Scientist: The target is the Fur-regulated basic protein FbpA from Bacillales: MYKLTNAQQLLLFQLSKPYHDGEKHHPKDAYNTRTVESLVKLKLIEEYHYNRFLHGAIRLTDEGKRTLMDL

The starting nanobody, numbered sequentially along its chain, is: QVQLQESGGGLVQAGGSLRLSCKASGITFNIPAMTWYRQAPGKERELVALIYTSGNILTVDSVKGRFTISRDNVQNTVYLEMNNLKPEDTAVYYCNALRSRDMRHYWGQGTQVTVSS

Here is the predicted structure of the unmutated complex.
Amino acid sequence: MYKLTNAQQLLLFQLSKPYHDGEKHHPKDAYNTRTVESLVKLKLIEEYHYNRFLHGAIRLTDEGKRTLMDL
Amino acid sequence: QVQLQESGGGLVQAGGSLRLSCKASGITFNIPAMTWYRQAPGKERELVALIYTSGNILTVDSVKGRFTISRDNVQNTVYLEMNNLKPEDTAVYYCNALRSRDMRHYWGQGTQVTVSS
């Protein structure tokens, strides 16, 4: 069980739904850099290439999904 | 089939109070997060407040100190107490539930809140 800050918990929640209508992928740039980096380090989210986003996209890992369900 | 029913909206004078309710039915499993969103005319739907099963809450700065989210786990109901209402709080308020089994978000039909000056 992770002891997550409110910012980390909110980011996990936001990634559980599409970014907005018409775009399910979440730009890394849309989110606070420190929060993104901390969750990547915990392996609760991951970065991946998506050709519409210059600096990449982020999504929940399987562990990130399980962590969100336990909050 | 998960169904969400909002209630408690209406017309209120600035400075007034309303209590919104959202009852979730058709649920036989964990609902890790329940959330209130709002959408004003011509604007995108925005998060207002979120409550986890743990009881941890998140409230956006624009309503902090004025709005309080709470949850009745026995009745699967989430509430939004809205105090010191302002005209800028005018919006359709939507309830959302995250279902653990499938990681899907379920939405209610919304309830109108109108705050007159």

Colleague: All structures and binding effects here are computed, not measured, and may be mistaken.

Scientist: In the binder's CDR3, M103 touches the target's S16, K65 and M69, while H105 touches F13 and K17 and hydrogen-bonds to S16. Would M103A with H105T outcompete the starting design?

Colleague: No, plausibly it would lose. No reliable pose emerges, though the shorter side chains presumably leave gaps.

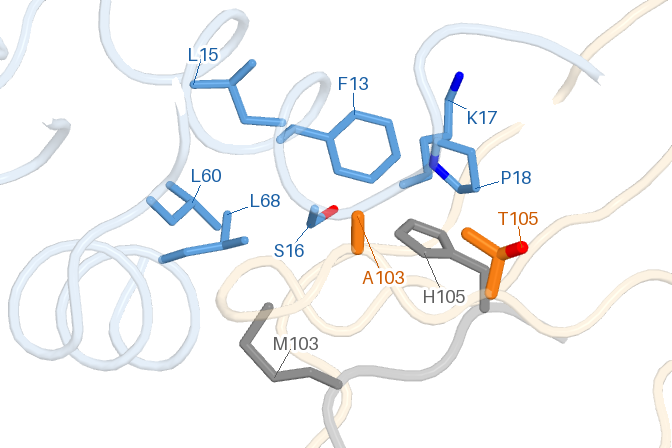
M103A and H105T overlaid on the earlier pose near target F13, S16, K17 and L68, with old side chains gray, new ones orange and target residues blue. These views use one predicted model apiece and draw its polar contacts as dashes; only those that persist from model to model count as bonds in the text.

Scientist: T35 in CDR1 meets target F13, and L98 in CDR3 meets L68 and M69. Would T35V with L98Y make the complex more or less stable?

Colleague: Less stable, by prediction. The pose is again uncertain, so contacts can't explain why.

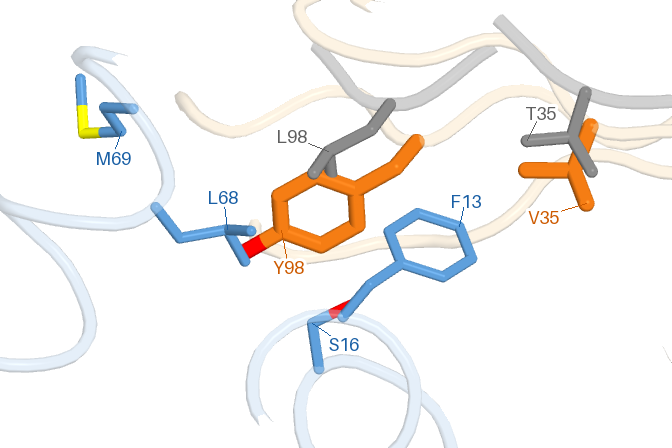
T35V and L98Y near target F13, S16, L68 and M69.

Scientist: T53 in CDR2 grazes target L71. Tell me whether T53K affects binding, combined with M103F beside target S16, K65 and M69.

Colleague: It seems to: predicted binding improves greatly, making this the parent. K53 hydrogen-bonds to the backbone of target M69. F103 keeps methionine's contacts and adds L60 and L68, suggesting the ring fills a hydrophobic patch. Either replacement could drive the gain.

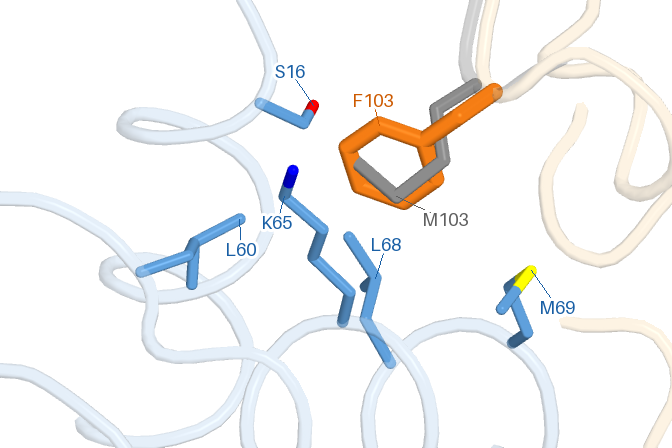
M103F among target S16, L60, K65, L68 and M69.

Scientist: A33 in CDR1 touches target F13. Is A33I a stronger or weaker binder than the parent?

Colleague: Predicted stronger, and it becomes the parent. Isoleucine reaches both F13 and L68, probably burying hydrophobic surface that alanine leaves open. CDR2's hydrogen bonds also rearrange.

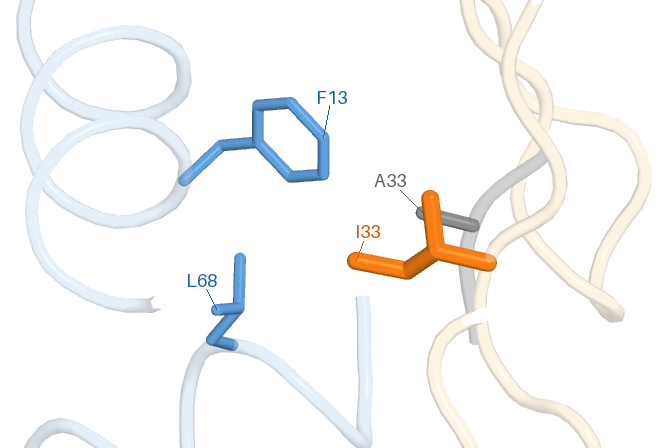
A33I beside target F13 and L68.

Scientist: I33 now spans those two, and N56 in CDR2 hydrogen-bonds to the backbone of target L71. Would I33V with N56F outcompete the parent?

Colleague: No, plausibly it would lose badly. Valine no longer reaches L68, and F56 trades the hydrogen bond for contact with target N6 and Q9. Both losses may matter.

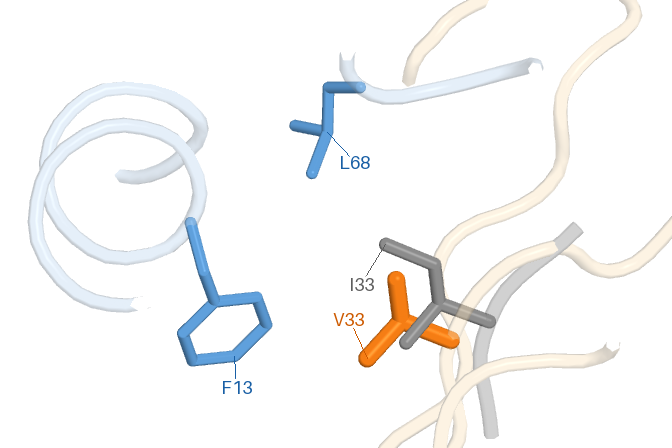
I33V beside target F13 and L68.

Scientist: P32 in CDR1 rests against target M69, while Y52 in CDR2 touches L71 and hydrogen-bonds to Q9. What do P32A and Y52F do to the complex's stability?

Colleague: It is modelled as more stable, so both carry forward. A32 has no lasting contact, and F52 lies against Q9 and L71. I33 gains M69, and K53 forms a salt bridge with target D70. Removing proline may let the loop settle differently, but the replacements aren't separated.

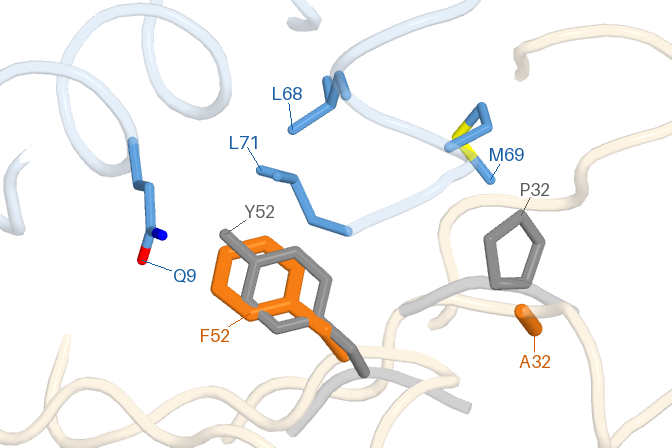
P32A and Y52F near target Q9, L68, M69 and L71.

Scientist: F52 has those two neighbours, and F103 contacts target S16, L60, K65, L68 and M69. Does F52W with F103L affect binding?

Colleague: It seems to: predicted binding weakens sharply. W52 adds target F13, but L103 loses S16 and L60. The salt bridge goes too, as do I33's contacts with L68 and M69. Leucine may underfill its site, or tryptophan may shift the fit.

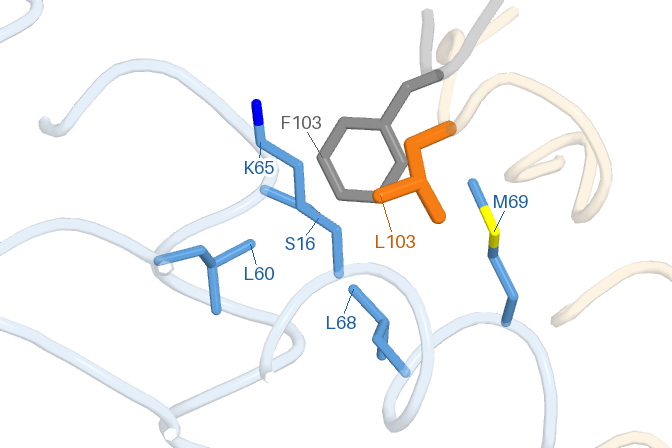
F103L among target S16, L60, K65, L68 and M69.

Scientist: T35 touches target F13, and K53 pairs with D70. Is T35Y with K53L stronger or weaker?

Colleague: Much weaker, as computed. Y35 still meets F13, but uncharged L53 cannot form the salt bridge and makes no stable contact. Binder S54 also loses its backbone hydrogen bond to L71. Lost charge pairing and tyrosine's bulk are both possible causes.

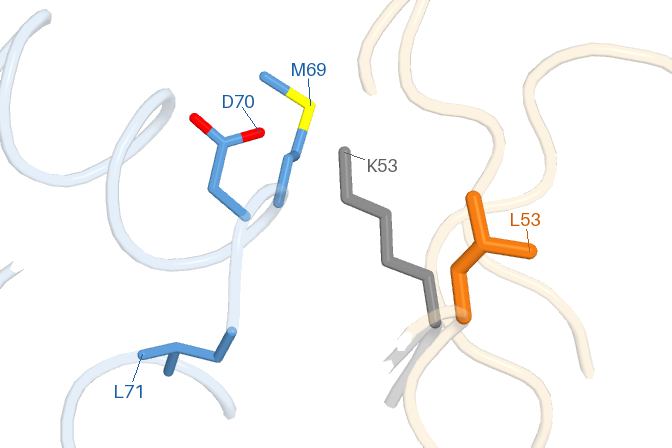
K53L near target M69, D70 and L71.

Scientist: The parent retains that S54 bond, and its H105 touches target F13, S16 and K17, hydrogen-bonding to S16's side chain and backbone. Would S54Y with H105P outcompete it?

Colleague: No, plausibly it would lose by a wide margin. Y54 only brushes D70 and L71, and P105 only brushes K17. Proline cannot donate hydrogen bonds, and losing polar anchors in both loops is probably costly.

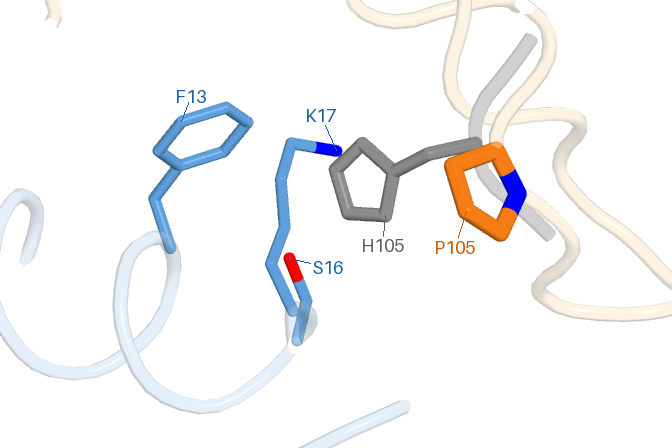
H105P near target F13, S16 and K17.

Scientist: L98 sits against target M69. With L98F alone, would the complex be more or less stable?

Colleague: Far less stable, by prediction. The ring meets F13 and L68 instead, while I33 loses L68 and M69, and K53 loses its salt bridge. An aromatic here seems to crowd out a neighbour that already fits.

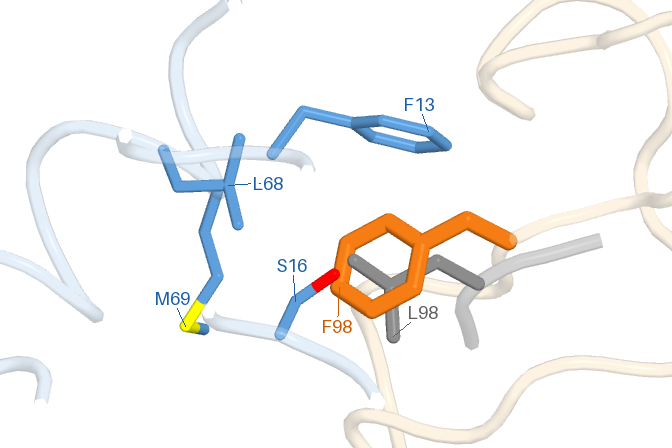
L98F near target F13, S16, L68 and M69.

Scientist: I33 contacts target F13, L68 and M69, and L58 in CDR2 contacts N6, Q9 and L10. Tell me whether I33V with L58F affects binding.

Colleague: It seems to: modelled binding weakens. V33 keeps only F13, F58 keeps only L10, and the salt bridge disappears. Valine again looks too short, though the rigid ring may also follow the target's helix less well than leucine.

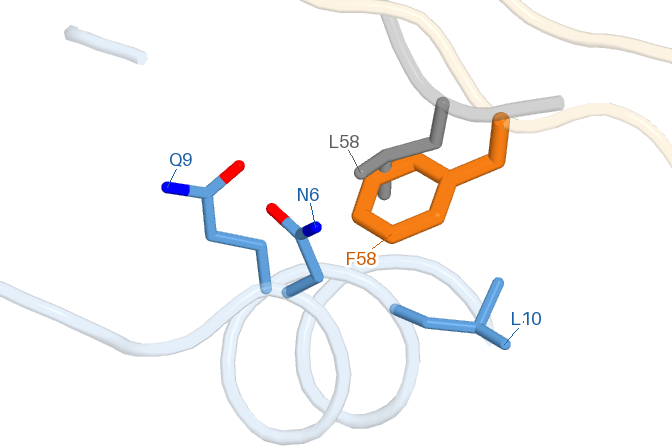
L58F beside target N6, Q9 and L10.

Scientist: In CDR3, S100 skims target M69 and R101 has no consistent contact. Is S100A with R101L stronger or weaker?

Colleague: Neither; it is predicted about on par, and the parent stays. A100 still skims M69 and L101 remains unengaged, so both appear peripheral.

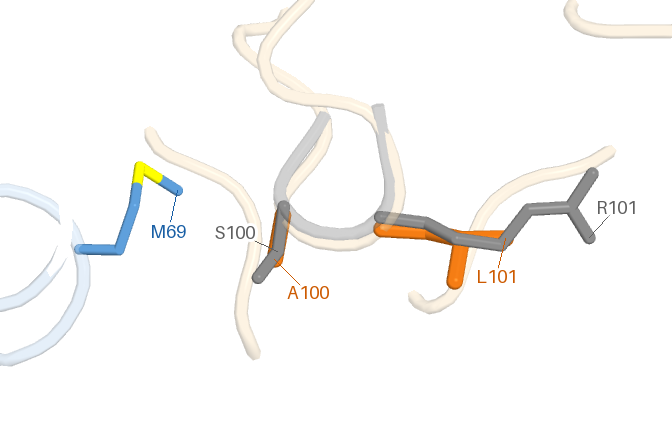
S100A and R101L near target M69.

Scientist: I31 in CDR1 lightly touches target M69, and H105 hydrogen-bonds to S16 between F13 and K17. Would I31V with H105T outcompete the parent?

Colleague: No, plausibly it would lose. V31 keeps the light touch, but T105 makes no lasting contact. That points toward position 105, where threonine is polar but probably too short.

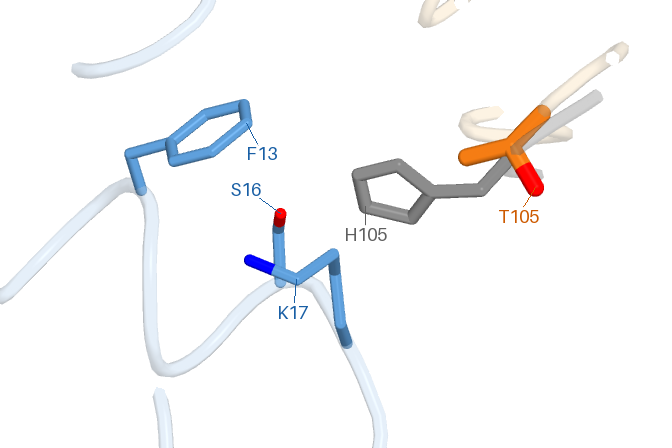
H105T near target F13, S16 and K17.

Scientist: T28 in CDR1 has no regular target contact, and F52 lies against Q9 and L71. Would T28I with F52Y change the complex's stability?

Colleague: It is computed to be about equally stable, so the parent stays. I28 remains unengaged, while Y52 keeps both contacts and hydrogen-bonds to Q9. The hydroxyl seems optional, perhaps because bonding to Q9 merely replaces bonding to water.

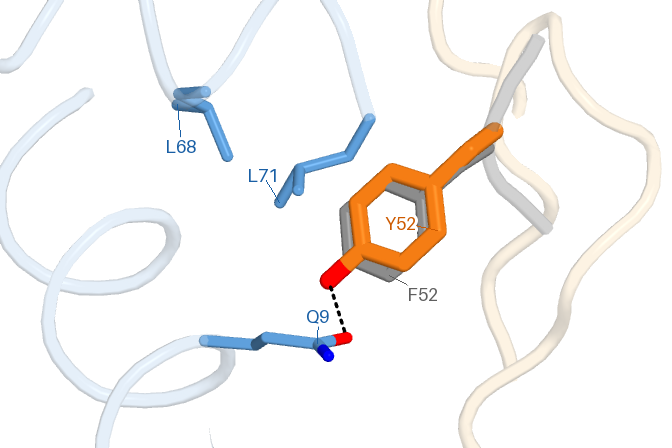
F52Y near target Q9, L68 and L71.

Scientist: I31 grazes target M69, and L50 in CDR2 touches F13. Does I31Y with L50F affect binding?

Colleague: It seems to: predicted binding weakens. Y31 still only grazes M69. F50 adds target L10, while K53 loses some close contact with D70. The extra bulk might nudge CDR2, but the contacts give no clear explanation.

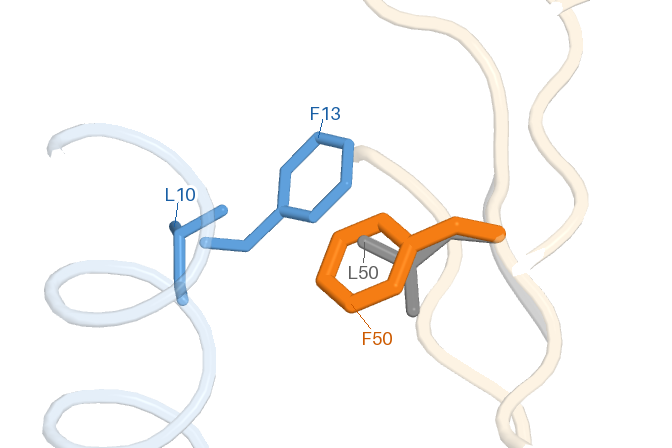
L50F beside target L10 and F13.

Scientist: L58 meets target N6, Q9 and L10, and F103 meets S16, L60, K65, L68 and M69. Is L58S with F103Y stronger or weaker?

Colleague: Weaker, as modelled. S58 just brushes L10, and Y103 retains only K65 and M69. Serine probably covers too little surface, and tyrosine's hydroxyl may be unwelcome near the target's leucines.

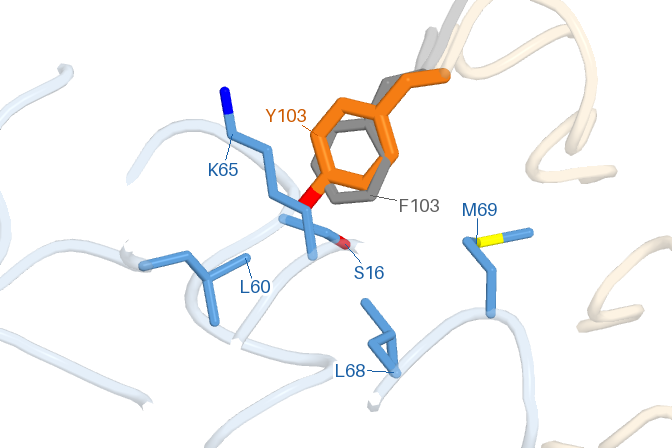
F103Y among target S16, L60, K65, L68 and M69.

Scientist: Which design comes out best overall?

Colleague: The one carrying P32A, A33I, Y52F, T53K and M103F, predicted to bind far better than the start: QVQLQESGGGLVQAGGSLRLSCKASGITFNIAIMTWYRQAPGKERELVALIFKSGNILTVDSVKGRFTISRDNVQNTVYLEMNNLKPEDTAVYYCNALRSRDFRHYWGQGTQVTVSS

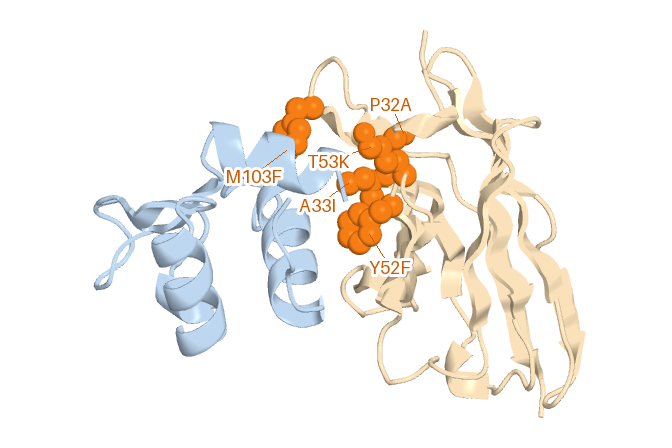
The final complex, with the target pale blue, the binder pale orange and side chains that differ from the start as orange spheres.

Scientist: What does this target want from a binder?

Colleague: The predictions favor closely fitted hydrophobic side chains over the target's helical F13, L68 and M69. On the binder, that means isoleucine at 33, leucine at 50 and 98, and phenylalanine at 103, with T35 also against F13. Beside target Q9, they favor phenylalanine or tyrosine at 52 and leucine at 58.

Around that core, they favor polar anchors: K53 pairing with target D70, the S54 backbone bonding to L71, and H105 bonding to S16. Binder positions 28, 100 and 101 look tolerant.

They disfavor shortening 33, 103 or 105, removing the charge at 53, and adding aromatic bulk at 98, and possibly at 35, 50 or 58. Only A33I and L98F appear as single replacements, so the other preferences are inferred from pairs.